# Changing a minibinder against translation initiation factor IF-1

The target is translation initiation factor IF-1 from Candidatus Parcubacteria bacterium.

Target sequence: MSNQDKEGKIILNGIVIESLPDTHFRVQLEDGAVLLAYMSGKMKYNRIRIYVGDKVEIELDSYGGKPKLIRRK

Starting binder: GEEELAALQRRAARELERKQEEFGDEAERVKKRLKERPSPKGKEIKRLFREMMLLFLKAARAVKRSLKKYEKYMKQAKEKGRKALRLAQ

In silico complex, binder last:
């Protein structure tokens, strides 16, 4: 279950399938779609490490910027 | 054939990644500028970038299901992004 539109926030669930430079990750969503996401500043500050195979949450925020990886599950 | 379709799908996926990153970077820059110098068009710019991102998501979902729908969603996403950037100038 991925989409919850509460006035501009959508949370998507997926699995990291590739680690890319500059804290970017290729994430396969539950429905099979693939998106490029980047690690949130909060996760960088807390020095969270993300590996291929990790289950993650992706946020599409109300401003429509780059998808953010906001949580490792 | 089957190999040709897969190649087209891989090309579409790469194009989506490039455009998502390109327009996403621009949206982040615009967000920063609007915090420093608010615009009366800020609400419309925000709406267009949000619509753009949702269309990129629709395109991502279409890659393996219908390249015609993929192309439609990509065209619409780019149009929304370009309009947002014009309003932000």
């Amino acid at each position: 279950m991925s989409n919850q539109d509460k006035e501009g926030k959508i949370i998507l669930n997926g699995i990291v399938i590739e680690s890319l430079p500059d804290t970017h990750f290729r994430v396969q969503l539950e429905d099979g779609a693939v998106l490029l996401a980047y690690m949130s500043g909060k996760m960088k500050y807390n020095r969270i490490r993300i590996y291929v195979g990790d289950k993650v949450e992706i946020e599409l925020d109300s401003y429509g910027g780059k998808p953010k990886l906001i949580r490792r599950k | 054939g089957e190999e040709e379709l897969a190649a087209l799908q891989r090309r579409a996926a790469r194009e989506l990644e490039r455009k998502q990153e390109e327009f996403g970077d621009e949206a982040e820059r615009v967000k920063k500028r609007l915090k420093e110098r608010p615009s009366p068009k800020g609400k419309e710019i925000k709406r267009l970038f949000r619509e753009m991102m949702l269309l990129f998501l629709k395109a991502a979902r279409a890659v393996k299901r219908s390249l015609k729908k993929y192309e439609k969603y990509m065209k619409q996403a780019k149009e929304k992004g370009r309009k947002a950037l014009r309003l932000a100038q």

Every structure and binding outcome here is a computed prediction, not a laboratory measurement.

1. Problem: The binder's K46 rests against target S62 and Y63, and its L57 against target L12 and L35. Does K46V/L57E, on helix 2, make it attach better? Solution: No, predicted binding is far worse, and the starting design remains the incumbent. No reliable complex emerges. A charge facing two leucines is a plausible cause, though K46V may contribute.

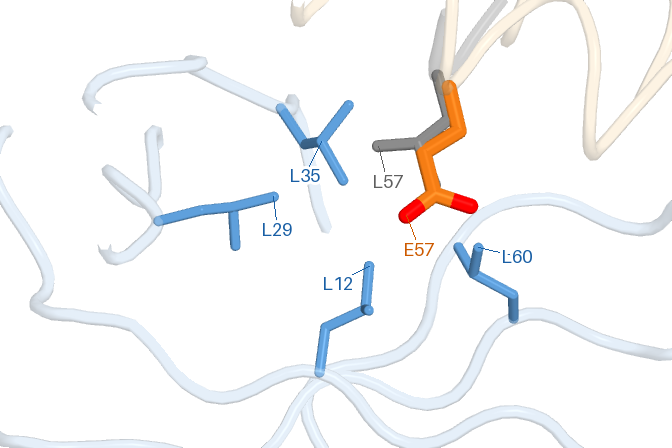
L57E beside target L12, L29, L35 and L60, with the old side chain gray, the new one orange and target residues blue. Only one of the repeated predictions is pictured each time, with dashes for its possible hydrogen bonds; the text goes by what most predictions agree on, which may be fewer bonds.

2. Problem: On helix 1, binder A27 grazes the target's Y63 to G65 loop, while A60 on helix 2 grazes target A33 to L35. Which way, if any, does A27M/A60Q move binding? Solution: Sharply downward in the prediction, so the incumbent stays. The binder cannot be placed with confidence, perhaps because one or both sites lack room for a long side chain.

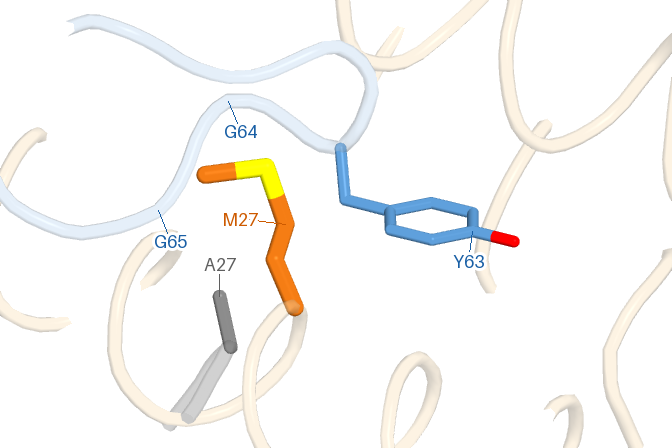
A27M with target Y63, G64 and G65.

3. Problem: What happens with A27G/L57I, which trims the alanine beside that loop and reshapes the leucine against target L12 and L35? Solution: Modelled binding weakens, and the variant is dropped. Binder I57 meets target L35 and L60 but leaves L12, and G27 only brushes target Y63. A hydrogen bond to target L36 and a salt bridge to K66 also disappear. Altered packing or a helix loosened by glycine could be responsible.

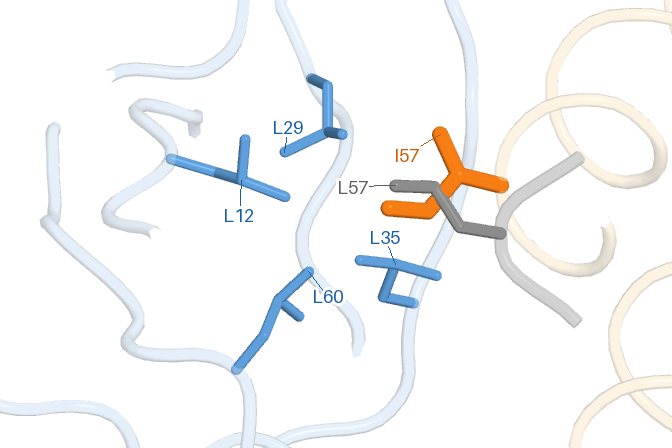
L57I among target L12, L29, L35 and L60.

4. Problem: Binder M53 lies against target L60, G64 and P67, one helical turn from the binder's L57. Is attachment better after M53W/L57R? Solution: No, it is predicted to be much poorer, and neither change is kept. W53 hydrogen bonds to the target backbone at G64 and G65, while R57 trades target L12 and L35 for L29 and a salt bridge with D31. The new polar contacts may not repay the lost leucine packing.

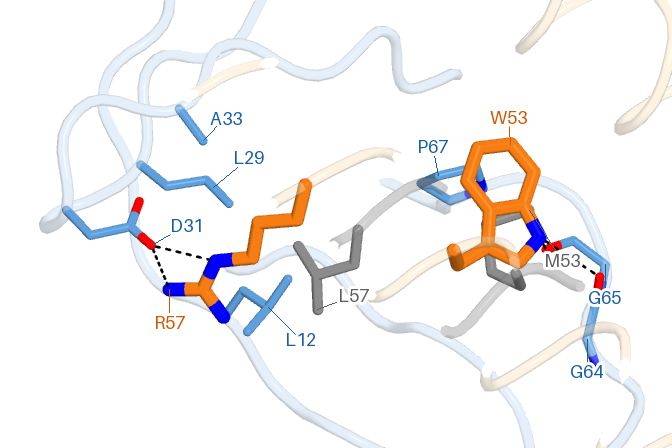
M53W/L57R with target L12, L29, D31, G64, G65 and P67.

5. Problem: Binder D25 forms a salt bridge with target K66. Binder R61 pairs with target D31 and touches A33, and binder R65 skims that same aspartate. In what direction does D25T/R61K/R65I move binding? Solution: Upward, by the prediction, making this the incumbent. T25 and K61 keep only faint contacts and I65 has no steady one, but binder R14 and L57 gain contact with target R26 and L60, respectively. With two salt bridges gone, the contacts do not readily explain the gain.

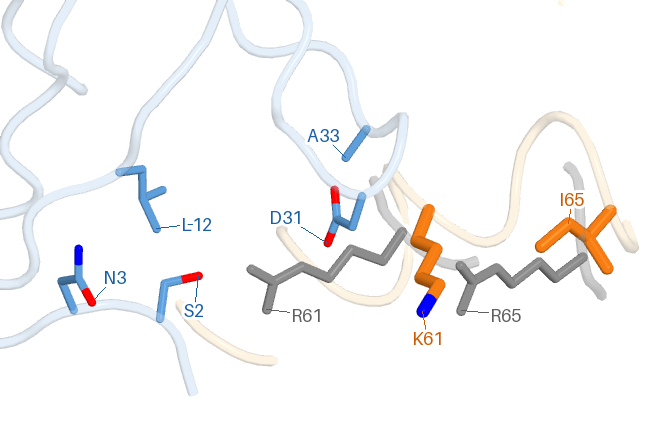
R61K/R65I with target L12, D31 and A33.

6. Problem: Binder E17, on helix 1, lies against target R26 and L36 and forms a salt bridge with the arginine. What happens if we go with E17Q? Solution: Predicted binding gets far weaker, so E17 stays. The variant finds no dependable binding position. Glutamine has nearly the shape of glutamate without its charge, which suggests that the charge pairing is an anchor.

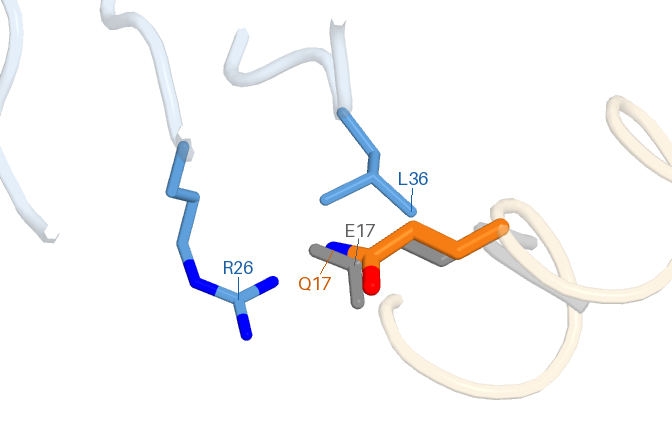
E17Q beside target R26 and L36.

7. Problem: Binder E28 contacts target G65 and K66 and hydrogen bonds to the K66 backbone. Does E17Q/E28I, which also alters the partner of target R26, improve attachment? Solution: No, computed binding is far below the incumbent's, and the variant is discarded. Again there is no trustworthy complex. Since E17Q does this alone, we learn little about E28I.

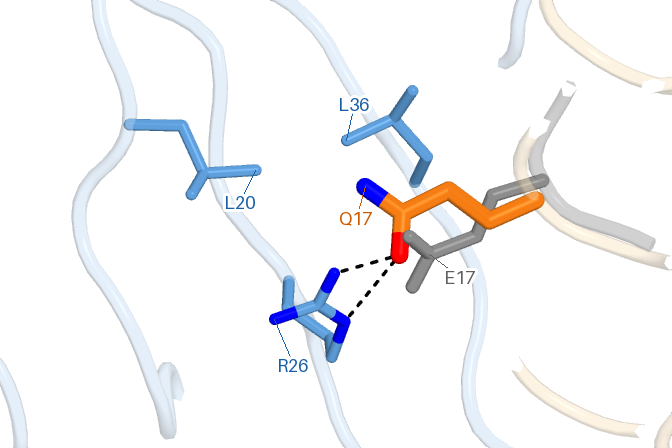
E17Q with target L20, R26 and L36.

8. Problem: The incumbent's K61 only brushes target D31 and A33. Which way does K61R move binding? Solution: Upward in the prediction, and this variant becomes the incumbent. The restored arginine settles against target D31 and remakes the salt bridge, probably helped by its longer reach and broad charged tip. The gain in variant 5 therefore seems to come from D25T, R65I or both, which are carried forward.

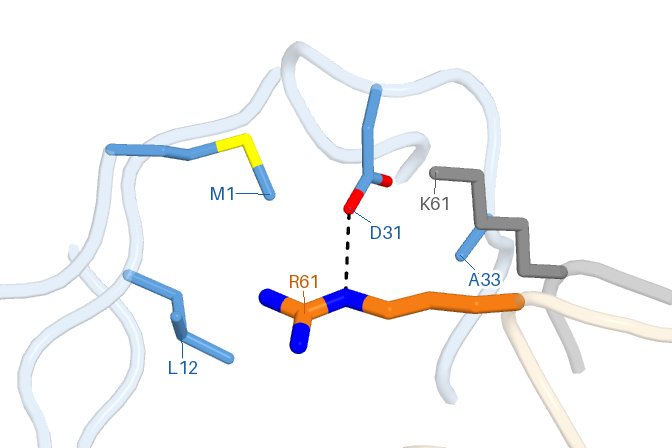
K61R near target L12, D31 and A33.

9. Problem: Binder E21 and E28 both touch target K66, while binder R50 sits loosely by target Q4, G8 and S62. What happens with E21R/E28Q/R50A? Solution: Modelled binding gets much weaker, and the incumbent holds. R21 shifts to target L36, and A50 just skims target S62. The binder's Q28 keeps the old contacts and adds a hydrogen bond to target Y38. Removing two negative charges near a target lysine while adding a positive one may be the cost, though no change is isolated.

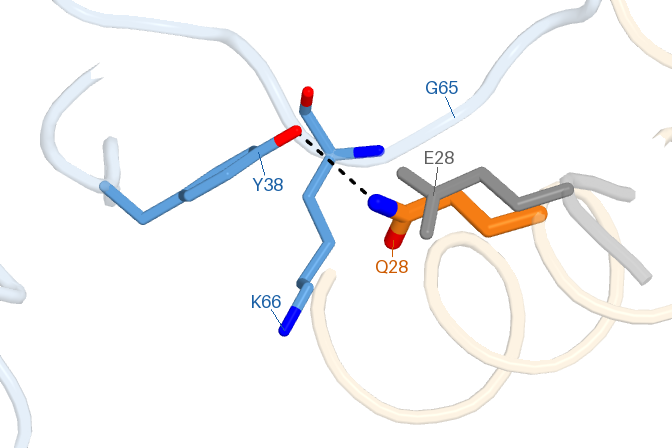
E28Q with target Y38, G65 and K66.

10. Problem: Binder G24 lies lightly over target G64 to K66, a turn from E21 and its contact with that lysine. Does the binder attach better after E21Q/G24H? Solution: No, it is expected to attach far less well, and both changes are dropped. The new histidine hydrogen bonds to the target backbone at G64 and G65, but Q21 makes only glancing contacts and binder Q20 loses target P67. The ring may displace the loop, and the lost charge may also matter.

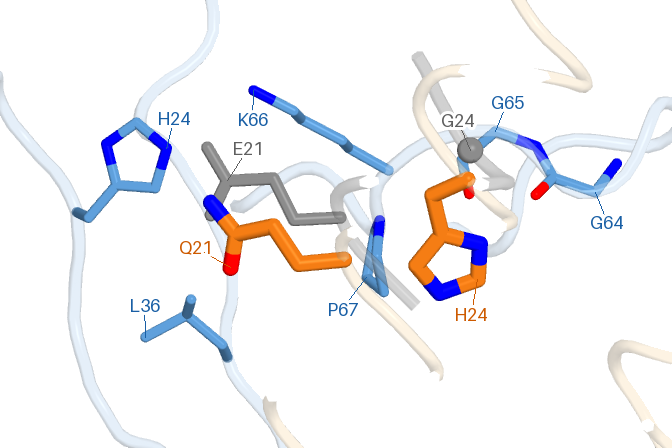
E21Q/G24H with target L36, G64, G65, K66 and P67.

11. Problem: Binder R14 sits against the similarly charged target R26, while binder E21 and E28 meet target K66. In what direction does R14T/E21D/E28F take binding? Solution: Steeply downward, as computed, leaving the incumbent in place. D21 forms a salt bridge with target K66, but T14 and F28 make no lasting contact, and binder Q20 leaves target P67. Losing E28's hold on the loop backbone is one likely contributor.

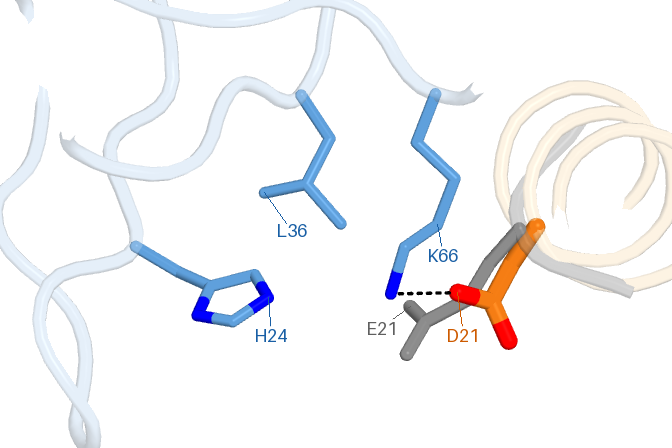
E21D near target H24, L36 and K66.

12. Problem: Binder R14 and E17 both meet target R26, and binder K46 leans on target Y63. What happens if we choose R14E/E17S/K46Q? Solution: Predicted binding weakens greatly, so the variant is set aside. E14 finds no steady partner, Q46 keeps target Y63, and S17 offers target R26 a hydrogen bond in place of a salt bridge. Contacts with target P67 and L12 also go. This fits a need for negative charge at binder position 17.

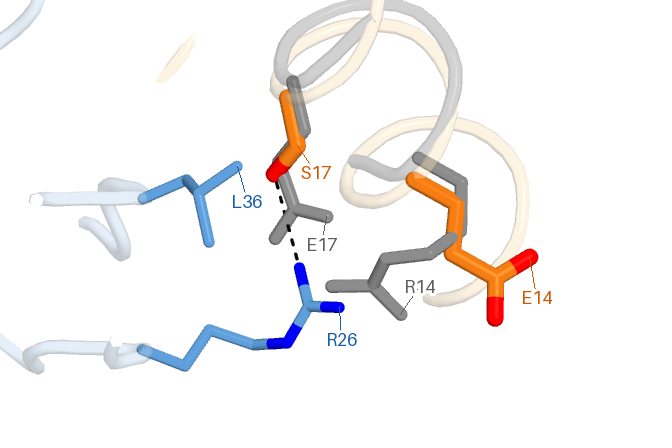
R14E/E17S beside target R26 and L36.

13. Problem: Binder A27 lightly touches target Y63 to G65, as binder R50 does target Q4, G8 and S62. Is attachment better with A27L/R50K? Solution: No, it is modelled as far worse, and the incumbent stands. L27 presses against target Y63 and G64, K50 stays loosely engaged, and binder E28 loses target G65 and its hydrogen bond to the K66 backbone. The larger leucine may wedge helix 1 away from the loop.

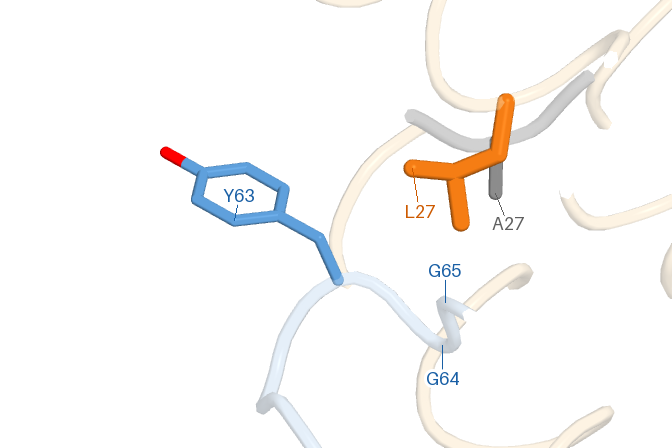
A27L with target Y63, G64 and G65.

14. Problem: Binder M53 now contacts target L60, D61 and G64, while R50 remains at the fringe of target Q4, G8 and S62. Which way does R50K/M53Q move binding? Solution: Upward in the prediction, giving a new incumbent. K50 hydrogen bonds to the target backbone at G8 and D61. Q53 keeps target L60 and G64 and bonds to the G65 backbone, while binder E28 gains a salt bridge with target K66. Slender polar side chains plausibly suit this exposed backbone, though neither change can take the credit alone.

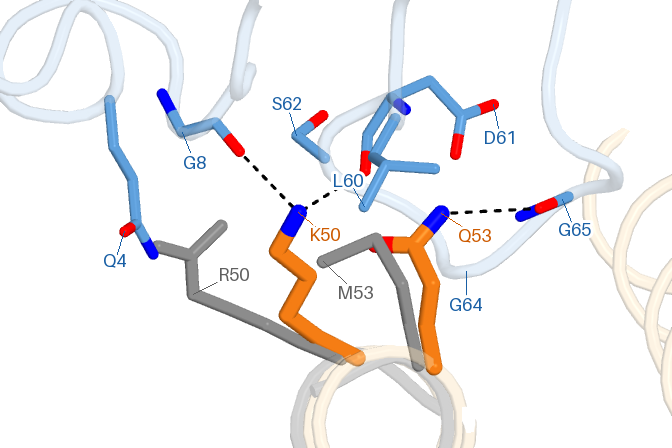
R50K/M53Q with target G8, L60, D61, S62, G64 and G65.

15. Problem: Binder E17 still pairs with target R26, and K46 rests on target S62 and Y63. What happens with E17S/K46A? Solution: Computed binding gets far weaker, and the changes are not kept. S17 hydrogen bonds to target R26, and A46 retains only target Y63. Binder Q20, E21 and E28 all lose interactions with target K66 or P67. The missing charge at position 17 is again the likely culprit, although K46A may add to it.

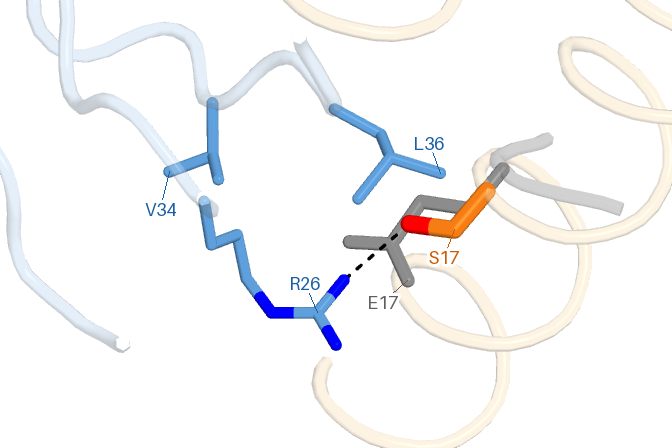
E17S with target R26, V34 and L36.

16. Problem: Binder A27 skirts target Y63 to G65, while Q53 touches target L60 and G64 and bonds to G65. Does A27R/Q53R make the binder attach better? Solution: No, predicted attachment is much worse, and the incumbent remains. No convincing bound arrangement appears. Two long, positively charged side chains may crowd the same short loop.

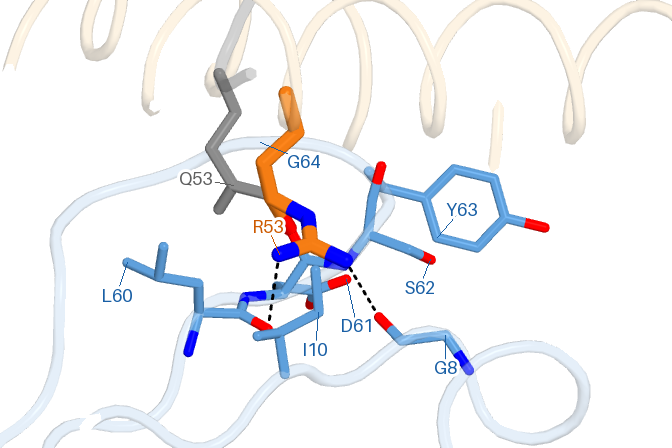
Q53R with target G8, I10 and L60 through G64.

The best design overall is variant 14, which carries D25T/R50K/M53Q/R65I relative to the start. It is predicted to bind far better than the starting design, with a confidently modelled interface.

Final binder: GEEELAALQRRAARELERKQEEFGTEAERVKKRLKERPSPKGKEIKRLFKEMQLLFLKAARAVKISLKKYEKYMKQAKEKGRKALRLAQ

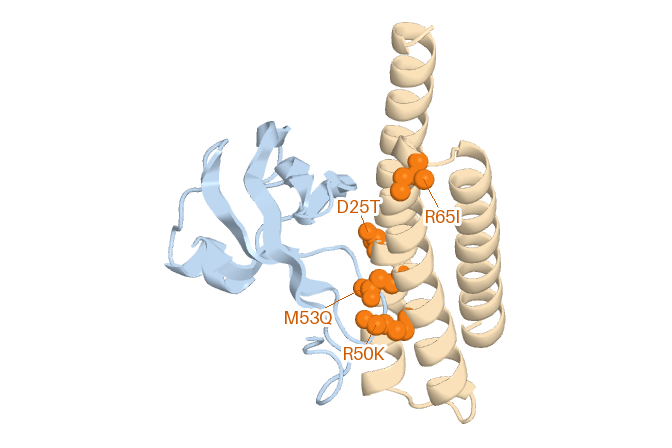
The final complex, with the target pale blue, the binder pale orange and side chains that differ from the start as orange spheres.

On helix 1, the predictions favor acidic side chains facing the target's positive charges. The clearest case is E17 opposite target R26, where even glutamine is a costly substitute. Binder E21 and E28 pair with target K66, joined by a hydrogen bond from T25, though these positions are only ever changed alongside others. Binder Q20 adds contact with target P67.

On helix 2, they favor leucine at 57 against target L12 and L35, and arginine over lysine at 61 opposite target D31. Binder K50 and Q53 do well as a pair, supplying hydrogen bonds to the target's loop backbone. Binder K46 and F49, with K31 from helix 1, lie against target Y63.

The predictions argue against neutralizing E17 and, on evidence from combined changes, against charge at binder position 57 or bulk at 24 and 27, where the binder passes close to the target's G64 and G65. Extra contacts are no guarantee either, since several variants gain a hydrogen bond or salt bridge and are still predicted to bind far worse.